Side-chain preferences of a minibinder against a bacterial DUF5615 domain-containing protein

The target is a bacterial DUF5615 domain-containing protein, with the sequence MRYLIDAQLPYMLAEVLKSKGYVVIYTDDLPEKDETSDTFIRQVSMRENRIVITKDSDFLDSYLLFGQPPRLLLVTTGNIKNRQLLDLFRNNIAMIDELFLVHAFIELTNNDYIVHE

The starting minibinder has the sequence DSERKRANARVFKAARKFIRKNAKQPAYRKFMLGFVDRIEGKDPPQEIAKNAALAVERMVPASEKFLAEFKKVRIKQFGR

The predicted pose of the binder on its target:
């Protein structure tokens, strides 16, 4: 699948996913580097059919209100160390990616991932 | 303006009533009520308030499929 990672998540998460063969953009790498507009991020997600990975409830609310992004991976792990977050993705992203074949909204917690729809 | 806020308050009240009636799982009820609270707190245009109510009606299914749409899978920490 194609992913777009929100800048609130570590840049190294993009490298972890790329190393597993996924197509990934990190939002700070987009042309409006100083502050990438949430509207522009949603627009890219729609145009390129990207799953947005974010901790931000603003993207959750936009998904719920408008279907923008078209698919969402919401991260609700709280303030864990970057190494722990990266390990959660290393161990679980393959199964989560497969679920996105038929699901649109998945939440990753410290202990579970939850398929919302 | 105050007329928009009153109209929105009615929409949000109805959305909360729908959530409390139809969302059986306490955690999911809290999740959806949190969504309504966040949107109301933004003091939105009426169209956005209506869209929030529609999202509630989509996400809080009144059907037995609720568990199939909101299921948990335990995180694998050590291999497959």

All structures and binding effects described here come from computation, and none has been measured.

The first design swaps binder arginine 38 to tyrosine and isoleucine 48 to glycine, and predicted affinity falls steeply. In the starting binder, Arg38 rests against target Ser57 and forms a salt bridge with target Asp61, while Ile48 covers target Leu65 and Phe66. The variant cannot be placed reliably, plausibly because it gives up both a charge pair and a hydrophobic contact. The starting binder remains the incumbent, the best design so far and the base for further swaps.

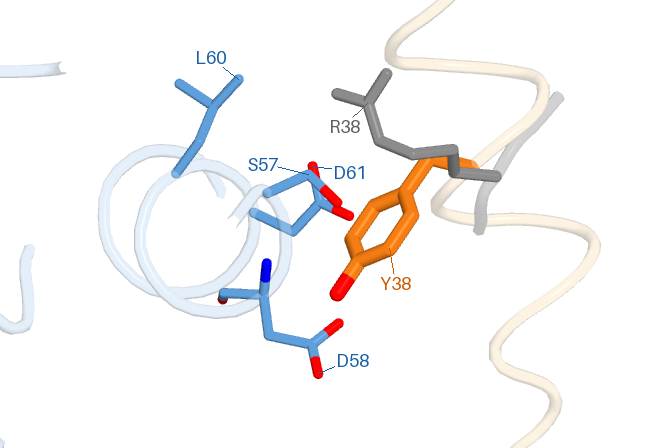
Arginine 38 to tyrosine, overlaid on the earlier pose, with the old side chain gray, the new one orange, and target Ser57, Asp58, Leu60 and Asp61 blue. The close-ups each come from a single predicted structure, whose polar contacts are dashed; the discussion ignores those that don't recur across predictions.

With phenylalanine 31 to leucine and isoleucine 39 to asparagine, the binder is predicted to bind far worse. Both positions lie on its second helix, where Phe31 meets target Leu60, Phe105 and His116, and Ile39 touches target Asp61. No dependable complex emerges, perhaps because both swaps take nonpolar surface from this face.

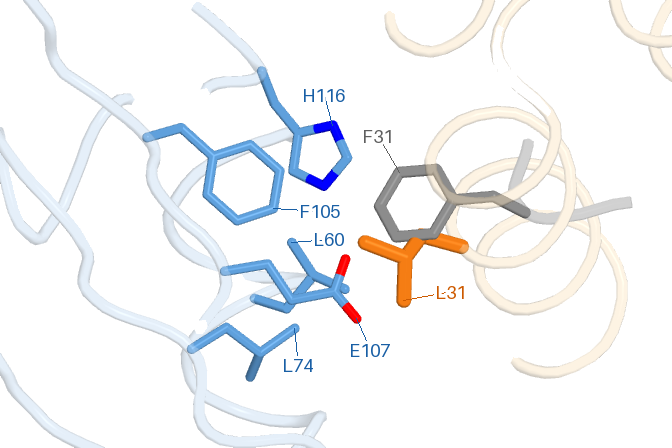
Phenylalanine 31 to leucine, among target Leu60, Leu74, Phe105 and His116.

Swapping lysine 42 to methionine and lysine 72 to tryptophan makes binding much less likely, by the model. Binder Lys42 pairs with target Asp58 and Asp61, whereas Lys72, on a strand, has no lasting partner. Neutral methionine cannot keep those salt bridges, but with no trustworthy structure for the variant, the bulky tryptophan may equally be responsible.

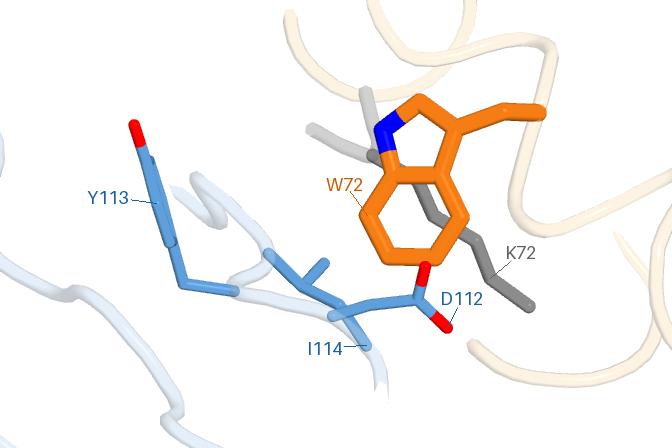
Lysine 72 to tryptophan, overlaid on the earlier pose near target Asp112, Tyr113 and Ile114.

Methionine 59 to phenylalanine, with isoleucine 75 to lysine, lowers predicted affinity. On the binder's third helix, Met59 lies against target Leu64, Phe105 and Glu117, and the new ring trades Phe105 for Tyr63. The loop lysine loses isoleucine's contact with target Tyr113. Binder Lys42, Ile48 and Ala55 also shed contacts, which suggests a disturbance beyond the swapped sites. The incumbent stays.

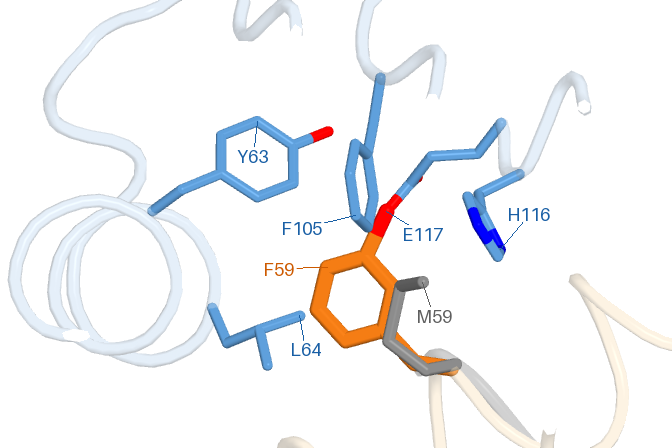
Methionine 59 to phenylalanine, beside target Tyr63, Leu64, Phe105 and Glu117.

The design with phenylalanine 66 to leucine and lysine 72 to arginine is predicted to bind better. Binder Phe66, on the third helix, has no stable contact, but leucine there settles against Val115, His116 and Glu117 on the target's terminal strand. Binder Met59 gains target His116, although Phe70 leaves target Ile114. Position 72 stays unengaged, so a better fit of the smaller leucine is the likelier cause, though it is not tested alone. Both swaps pass into the new incumbent.

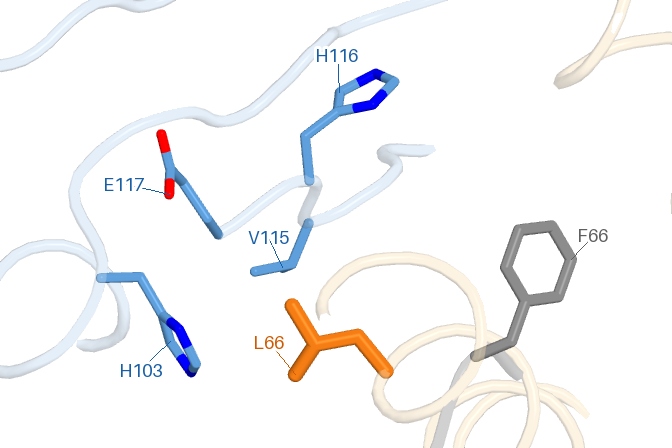
Phenylalanine 66 to leucine, with the old binder overlaid on the new pose beside target Val115, His116 and Glu117.

Predicted affinity drops sharply on changing methionine 59 to arginine and phenylalanine 78 to glutamate. Binder Met59 sits among target Leu64, Phe105, His116 and Glu117, while the loop residue Phe78 only grazes target Asn111. The variant's position is uncertain, but burying a charge beside leucine and phenylalanine is probably costly, even with a glutamate nearby.

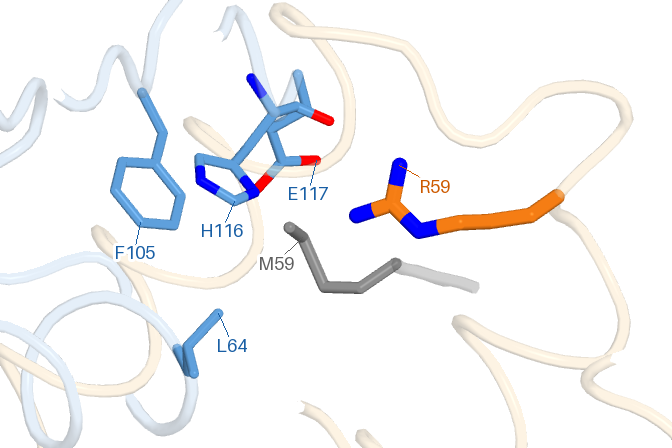
Methionine 59 to arginine, overlaid on the earlier pose with target Leu64, Phe105, His116 and Glu117.

Phenylalanine 31 to tyrosine and phenylalanine 70 to methionine give a design far less likely to bind, by the model. In the incumbent, Phe31 contacts target Leu60, Phe105 and His116, and Phe70 brushes target Val115 from a loop. No convincing arrangement is found after the swaps. Tyrosine's hydroxyl may be poorly accommodated in this largely nonpolar site, although its effect cannot be separated from the methionine's.

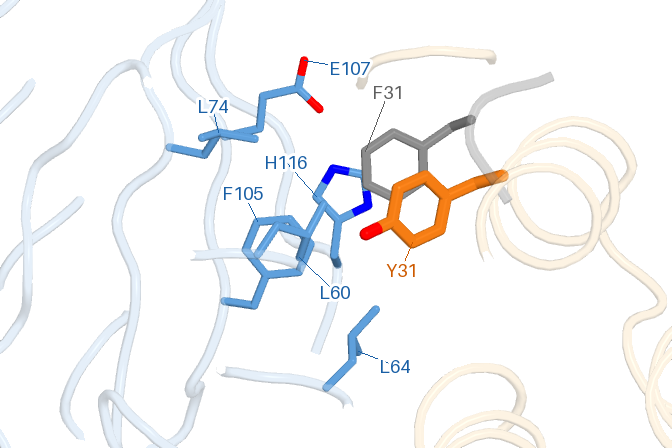
Phenylalanine 31 to tyrosine, among target Leu60, Leu64, Leu74, Phe105 and His116.

The next design, phenylalanine 35 to tryptophan with arginine 58 to histidine, is predicted to bind much worse. Binder Phe35 lies across Asp61, Leu64 and Leu65 of the target helix, and binder Arg58 forms a salt bridge with target Glu117. The new contacts are unresolved, but tryptophan may be too large, and the shorter, mostly neutral histidine is unlikely to preserve the bridge.

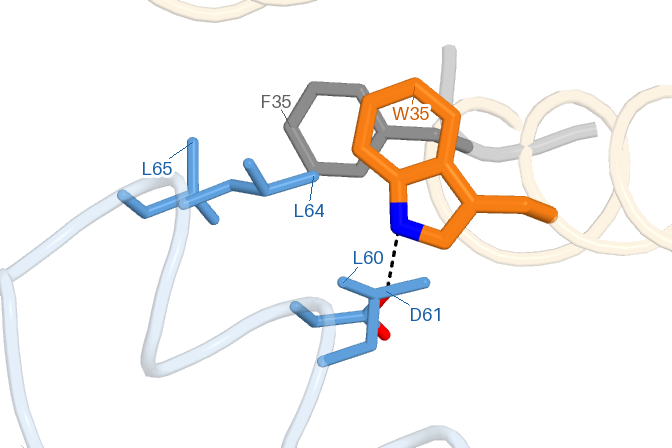
Phenylalanine 35 to tryptophan, beside target Leu60, Asp61, Leu64 and Leu65.

When methionine 59 to phenylalanine is paired with glutamine 77 to valine, predicted affinity falls a long way. Phe59 keeps methionine's partners. Val77, replacing an unengaged loop residue, meets target Leu88, Asn110 and Asn111 and makes a backbone hydrogen bond with the last. Binder Arg74 gains a salt bridge to target Asp112, while Ile48 loses target Leu65 and Leu66 loses target His116. These contacts do not explain so large a decline.

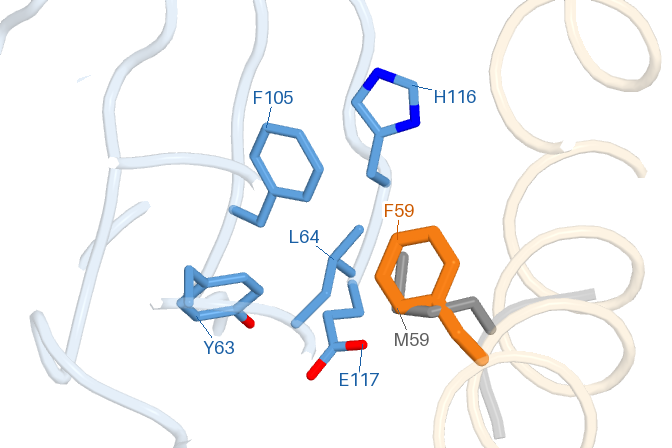
Methionine 59 to phenylalanine, with target Leu64, Phe105, His116 and Glu117.

Arginine 38 to alanine and isoleucine 39 to valine leave the design much less likely to bind, by the model. The incumbent's Arg38 touches target Ser57 and pairs with Asp61, and its Ile39 rests on target Asp61 and Leu65. Shortening both presumably leaves this stretch of helix poorly covered, and the variant finds no settled placement.

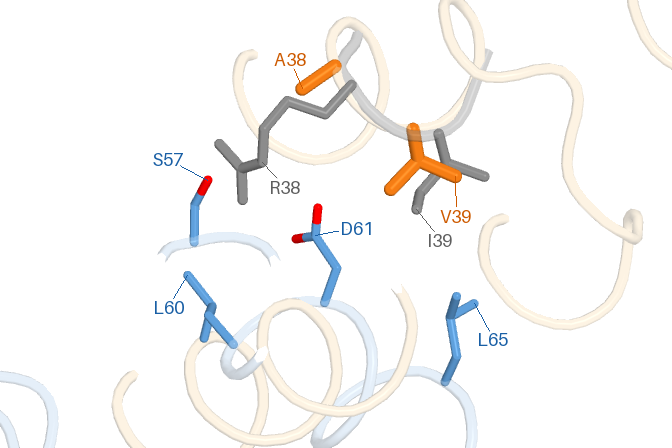
Arginine 38 to alanine and isoleucine 39 to valine, overlaid on the earlier pose with target Ser57, Asp61 and Leu65.

With asparagine 51 to arginine and methionine 59 to isoleucine, both on the third helix, predicted affinity rises. Asn51 scarcely reaches target Leu65 and Phe66, whereas the longer arginine lies against both and hydrogen bonds to the Leu65 backbone. Ile59 keeps target Leu64, Phe105 and Glu117 but releases His116. Among other adjustments, binder Phe31, Ser63 and Leu66 gain target Leu74, His116 and His103, respectively. Arginine's reach and isoleucine's compact hydrophobic shape may both contribute, and this design becomes the incumbent.

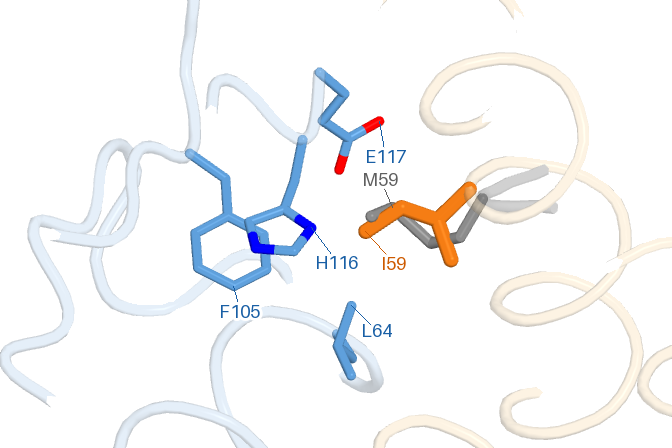
Methionine 59 to isoleucine, beside target Leu64, Phe105, His116 and Glu117.

Changing phenylalanine 31 to isoleucine and arginine 51 to asparagine yields far worse predicted binding. The binder shifts on the target. Position 31 loses its hold on target Leu60, Leu74, Phe105 and His116, and position 51 its hold on target Leu65 and Phe66. Shrinking two separate anchors at once may be what allows the movement.

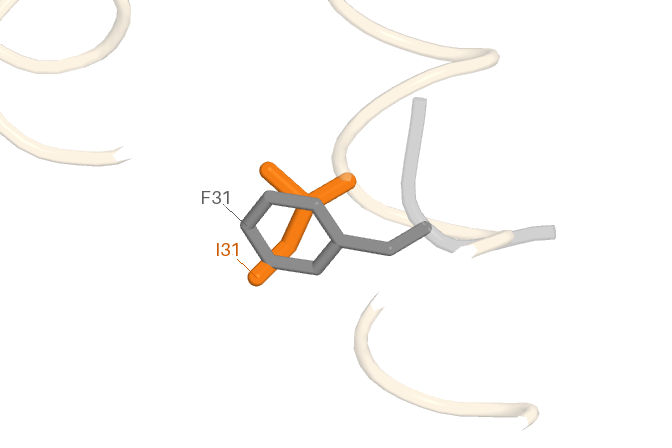
Phenylalanine 31 to isoleucine, with the old binder overlaid on the new pose and no target residue near enough to draw.

Tyrosine 28 to glutamate, together with arginine 74 to lysine, sharply reduces predicted affinity. On the second helix, Tyr28 leans on target His116, and glutamate replaces that packing with a hydrogen bond. Lys74 loses arginine's faint contact with target Asp112. Binder Ile59 also parts from target Phe105, and Ser63 from target His116, suggesting that one polar bond does not compensate for looser packing.

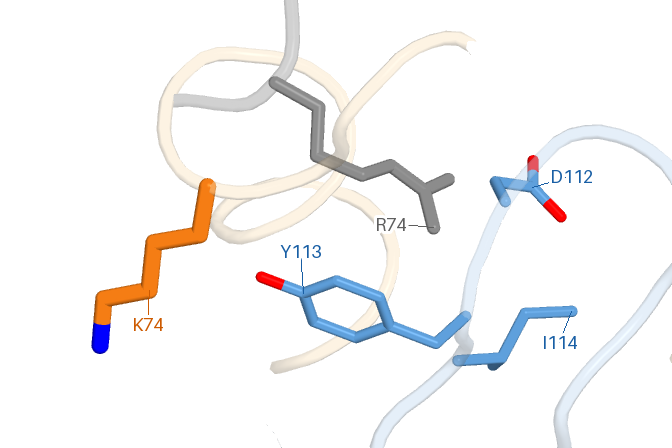
Arginine 74 to lysine, near target Asp112, Tyr113 and Ile114.

By the model, a design carrying arginine 38 to asparagine and phenylalanine 70 to leucine is far less likely to bind. The incumbent's Phe70 only skims target His103 and Val115, while its Arg38 bridges to target Asp61, which a short, neutral asparagine cannot do. As with the earlier replacements of Arg38, no reliable complex forms. This implicates the arginine, although each case includes a second swap.

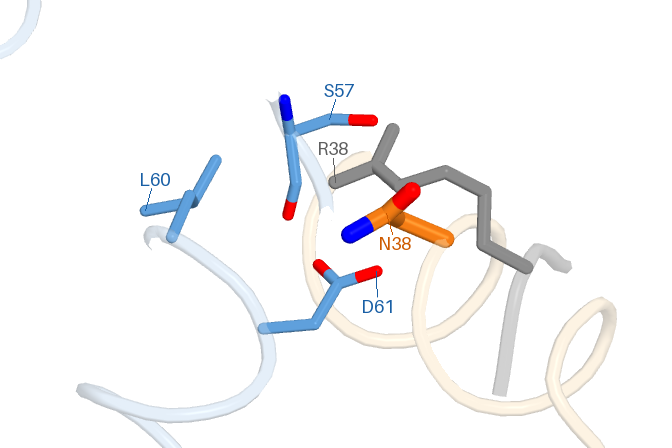
Arginine 38 to asparagine, overlaid on the earlier pose with target Ser57, Leu60 and Asp61.

Swapping arginine 58 to glutamate and leucine 66 to glutamine is predicted to make binding much worse. Binder Arg58 pairs with target Glu117, and Leu66 covers target His103, Val115 and Glu117. The variant has no well-defined pose, but glutamate would be expected to repel the former partner, and glutamine puts a polar amide at a packing position.

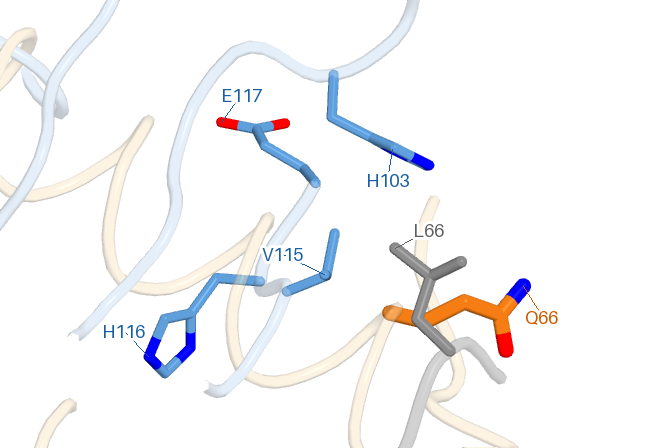
Leucine 66 to glutamine, overlaid on the earlier pose with target His103, Val115 and Glu117.

For phenylalanine 31 to leucine with arginine 51 to leucine, predicted affinity falls heavily. The incumbent's Phe31 occupies the site around target Leu60, Leu74 and Phe105, and its Arg51 donates a hydrogen bond to the backbone of target Leu65. A leucine side chain cannot make that bond and may also fit poorly at position 31, though the modelled complex is too uncertain to tell.

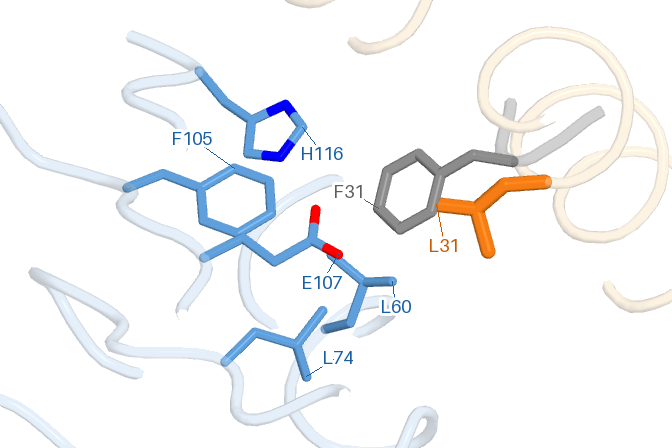
Phenylalanine 31 to leucine, overlaid on the earlier pose with target Leu60, Leu74, Phe105 and His116.

Tyrosine 28 to leucine and phenylalanine 31 to isoleucine make the design more likely to bind, by the model. Leu28 preserves the packing against target His116, and Ile31 keeps target Leu60, Leu74 and His116 while exchanging Phe105 for Glu107. Binder Met32 now reaches target Leu64, and Ile48 takes over from Arg51 in resting against target Leu65. Position 31 evidently needs no aromatic ring. The contrast with the earlier Ile31 design suggests a dependence on keeping Arg51, adding Leu28, or both. The two swaps are retained.

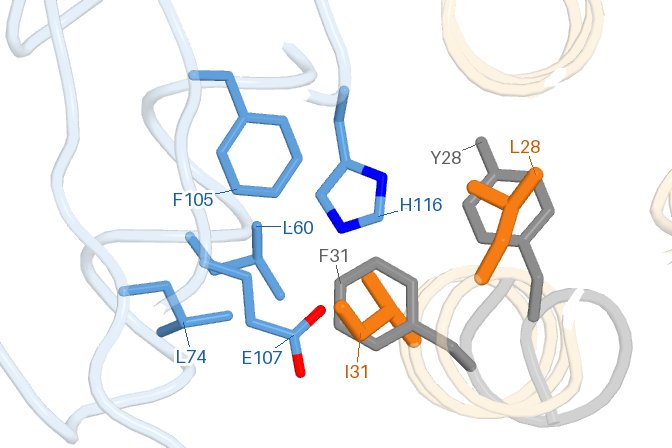
Phenylalanine 31 to isoleucine and tyrosine 28 to leucine, with target Leu60, Leu74, Glu107 and His116.

A design with leucine 66 to isoleucine and lysine 71 to leucine is predicted to bind far worse. Binder Leu66 contacts target His103, Val115 and Glu117, while the loop residue Lys71 has no regular partner. The variant cannot be positioned with confidence. Isoleucine's branching near the backbone may suit this helical site poorly, or the added hydrophobic residue may disturb the loop.

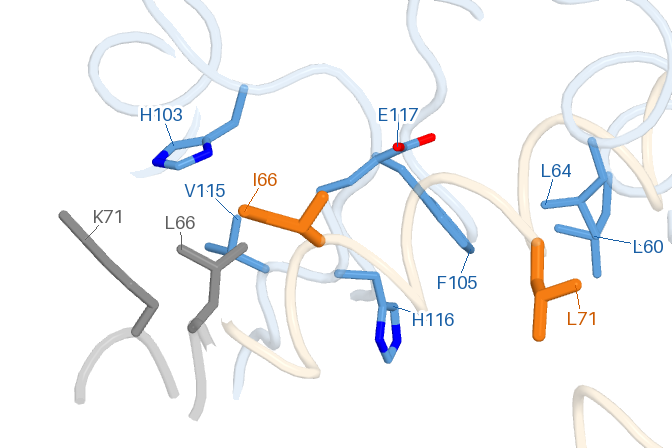
Leucine 66 to isoleucine and lysine 71 to leucine, overlaid on the earlier pose with target His103, Val115 and Glu117.

The best design of the series carries Leu28, Ile31, Arg51, Ile59, Leu66 and Arg72, and is predicted to bind far better than the start, with a confidently modelled interface. Its sequence is DSERKRANARVFKAARKFIRKNAKQPALRKIMLGFVDRIEGKDPPQEIAKRAALAVERIVPASEKLLAEFKRVRIKQFGR

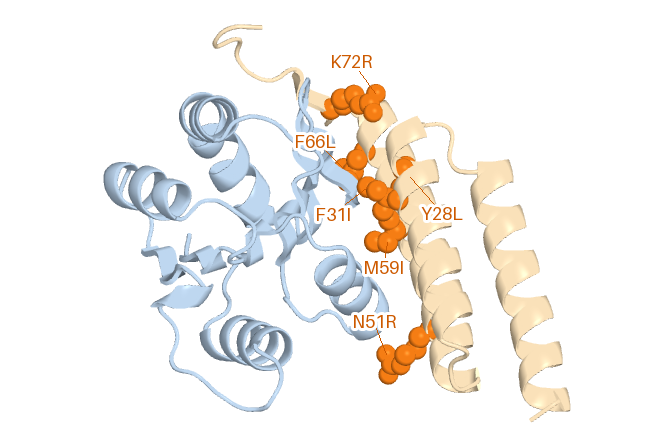
The whole final complex, with the target pale blue, the binder pale orange and side chains that differ from the start as orange spheres.

The predictions favor a binder whose second and third helices lay hydrophobic side chains over two neighboring target surfaces. Binder Met32, Phe35, Ile39, Ile48 and Ala55 cover the target helix from Asp61 to Phe66. Binder Leu28 and Leu66 cover the strands around target Val115 and His116, and Ile31 and Ile59 span both surfaces. Medium-sized aliphatic residues do best at these four positions in the combinations tried. Polar contacts complete the interface: binder Arg38 and Arg58 pair with target Asp61 and Glu117, Arg51 reaches the backbone of target Leu65, and Ser63 hydrogen bonds with target His116.

The predictions disfavor removing those arginines, placing charged or strongly polar residues at binder positions 28, 59 and 66, and introducing tyrosine at 31, tryptophan at 35 or phenylalanine at 59. Even leucine and isoleucine should not be assumed interchangeable at 31 or 66. Because every design changes two residues, each preference is an inference, and the best-supported choice is the combination of closely fitted hydrophobic packing with arginines around it.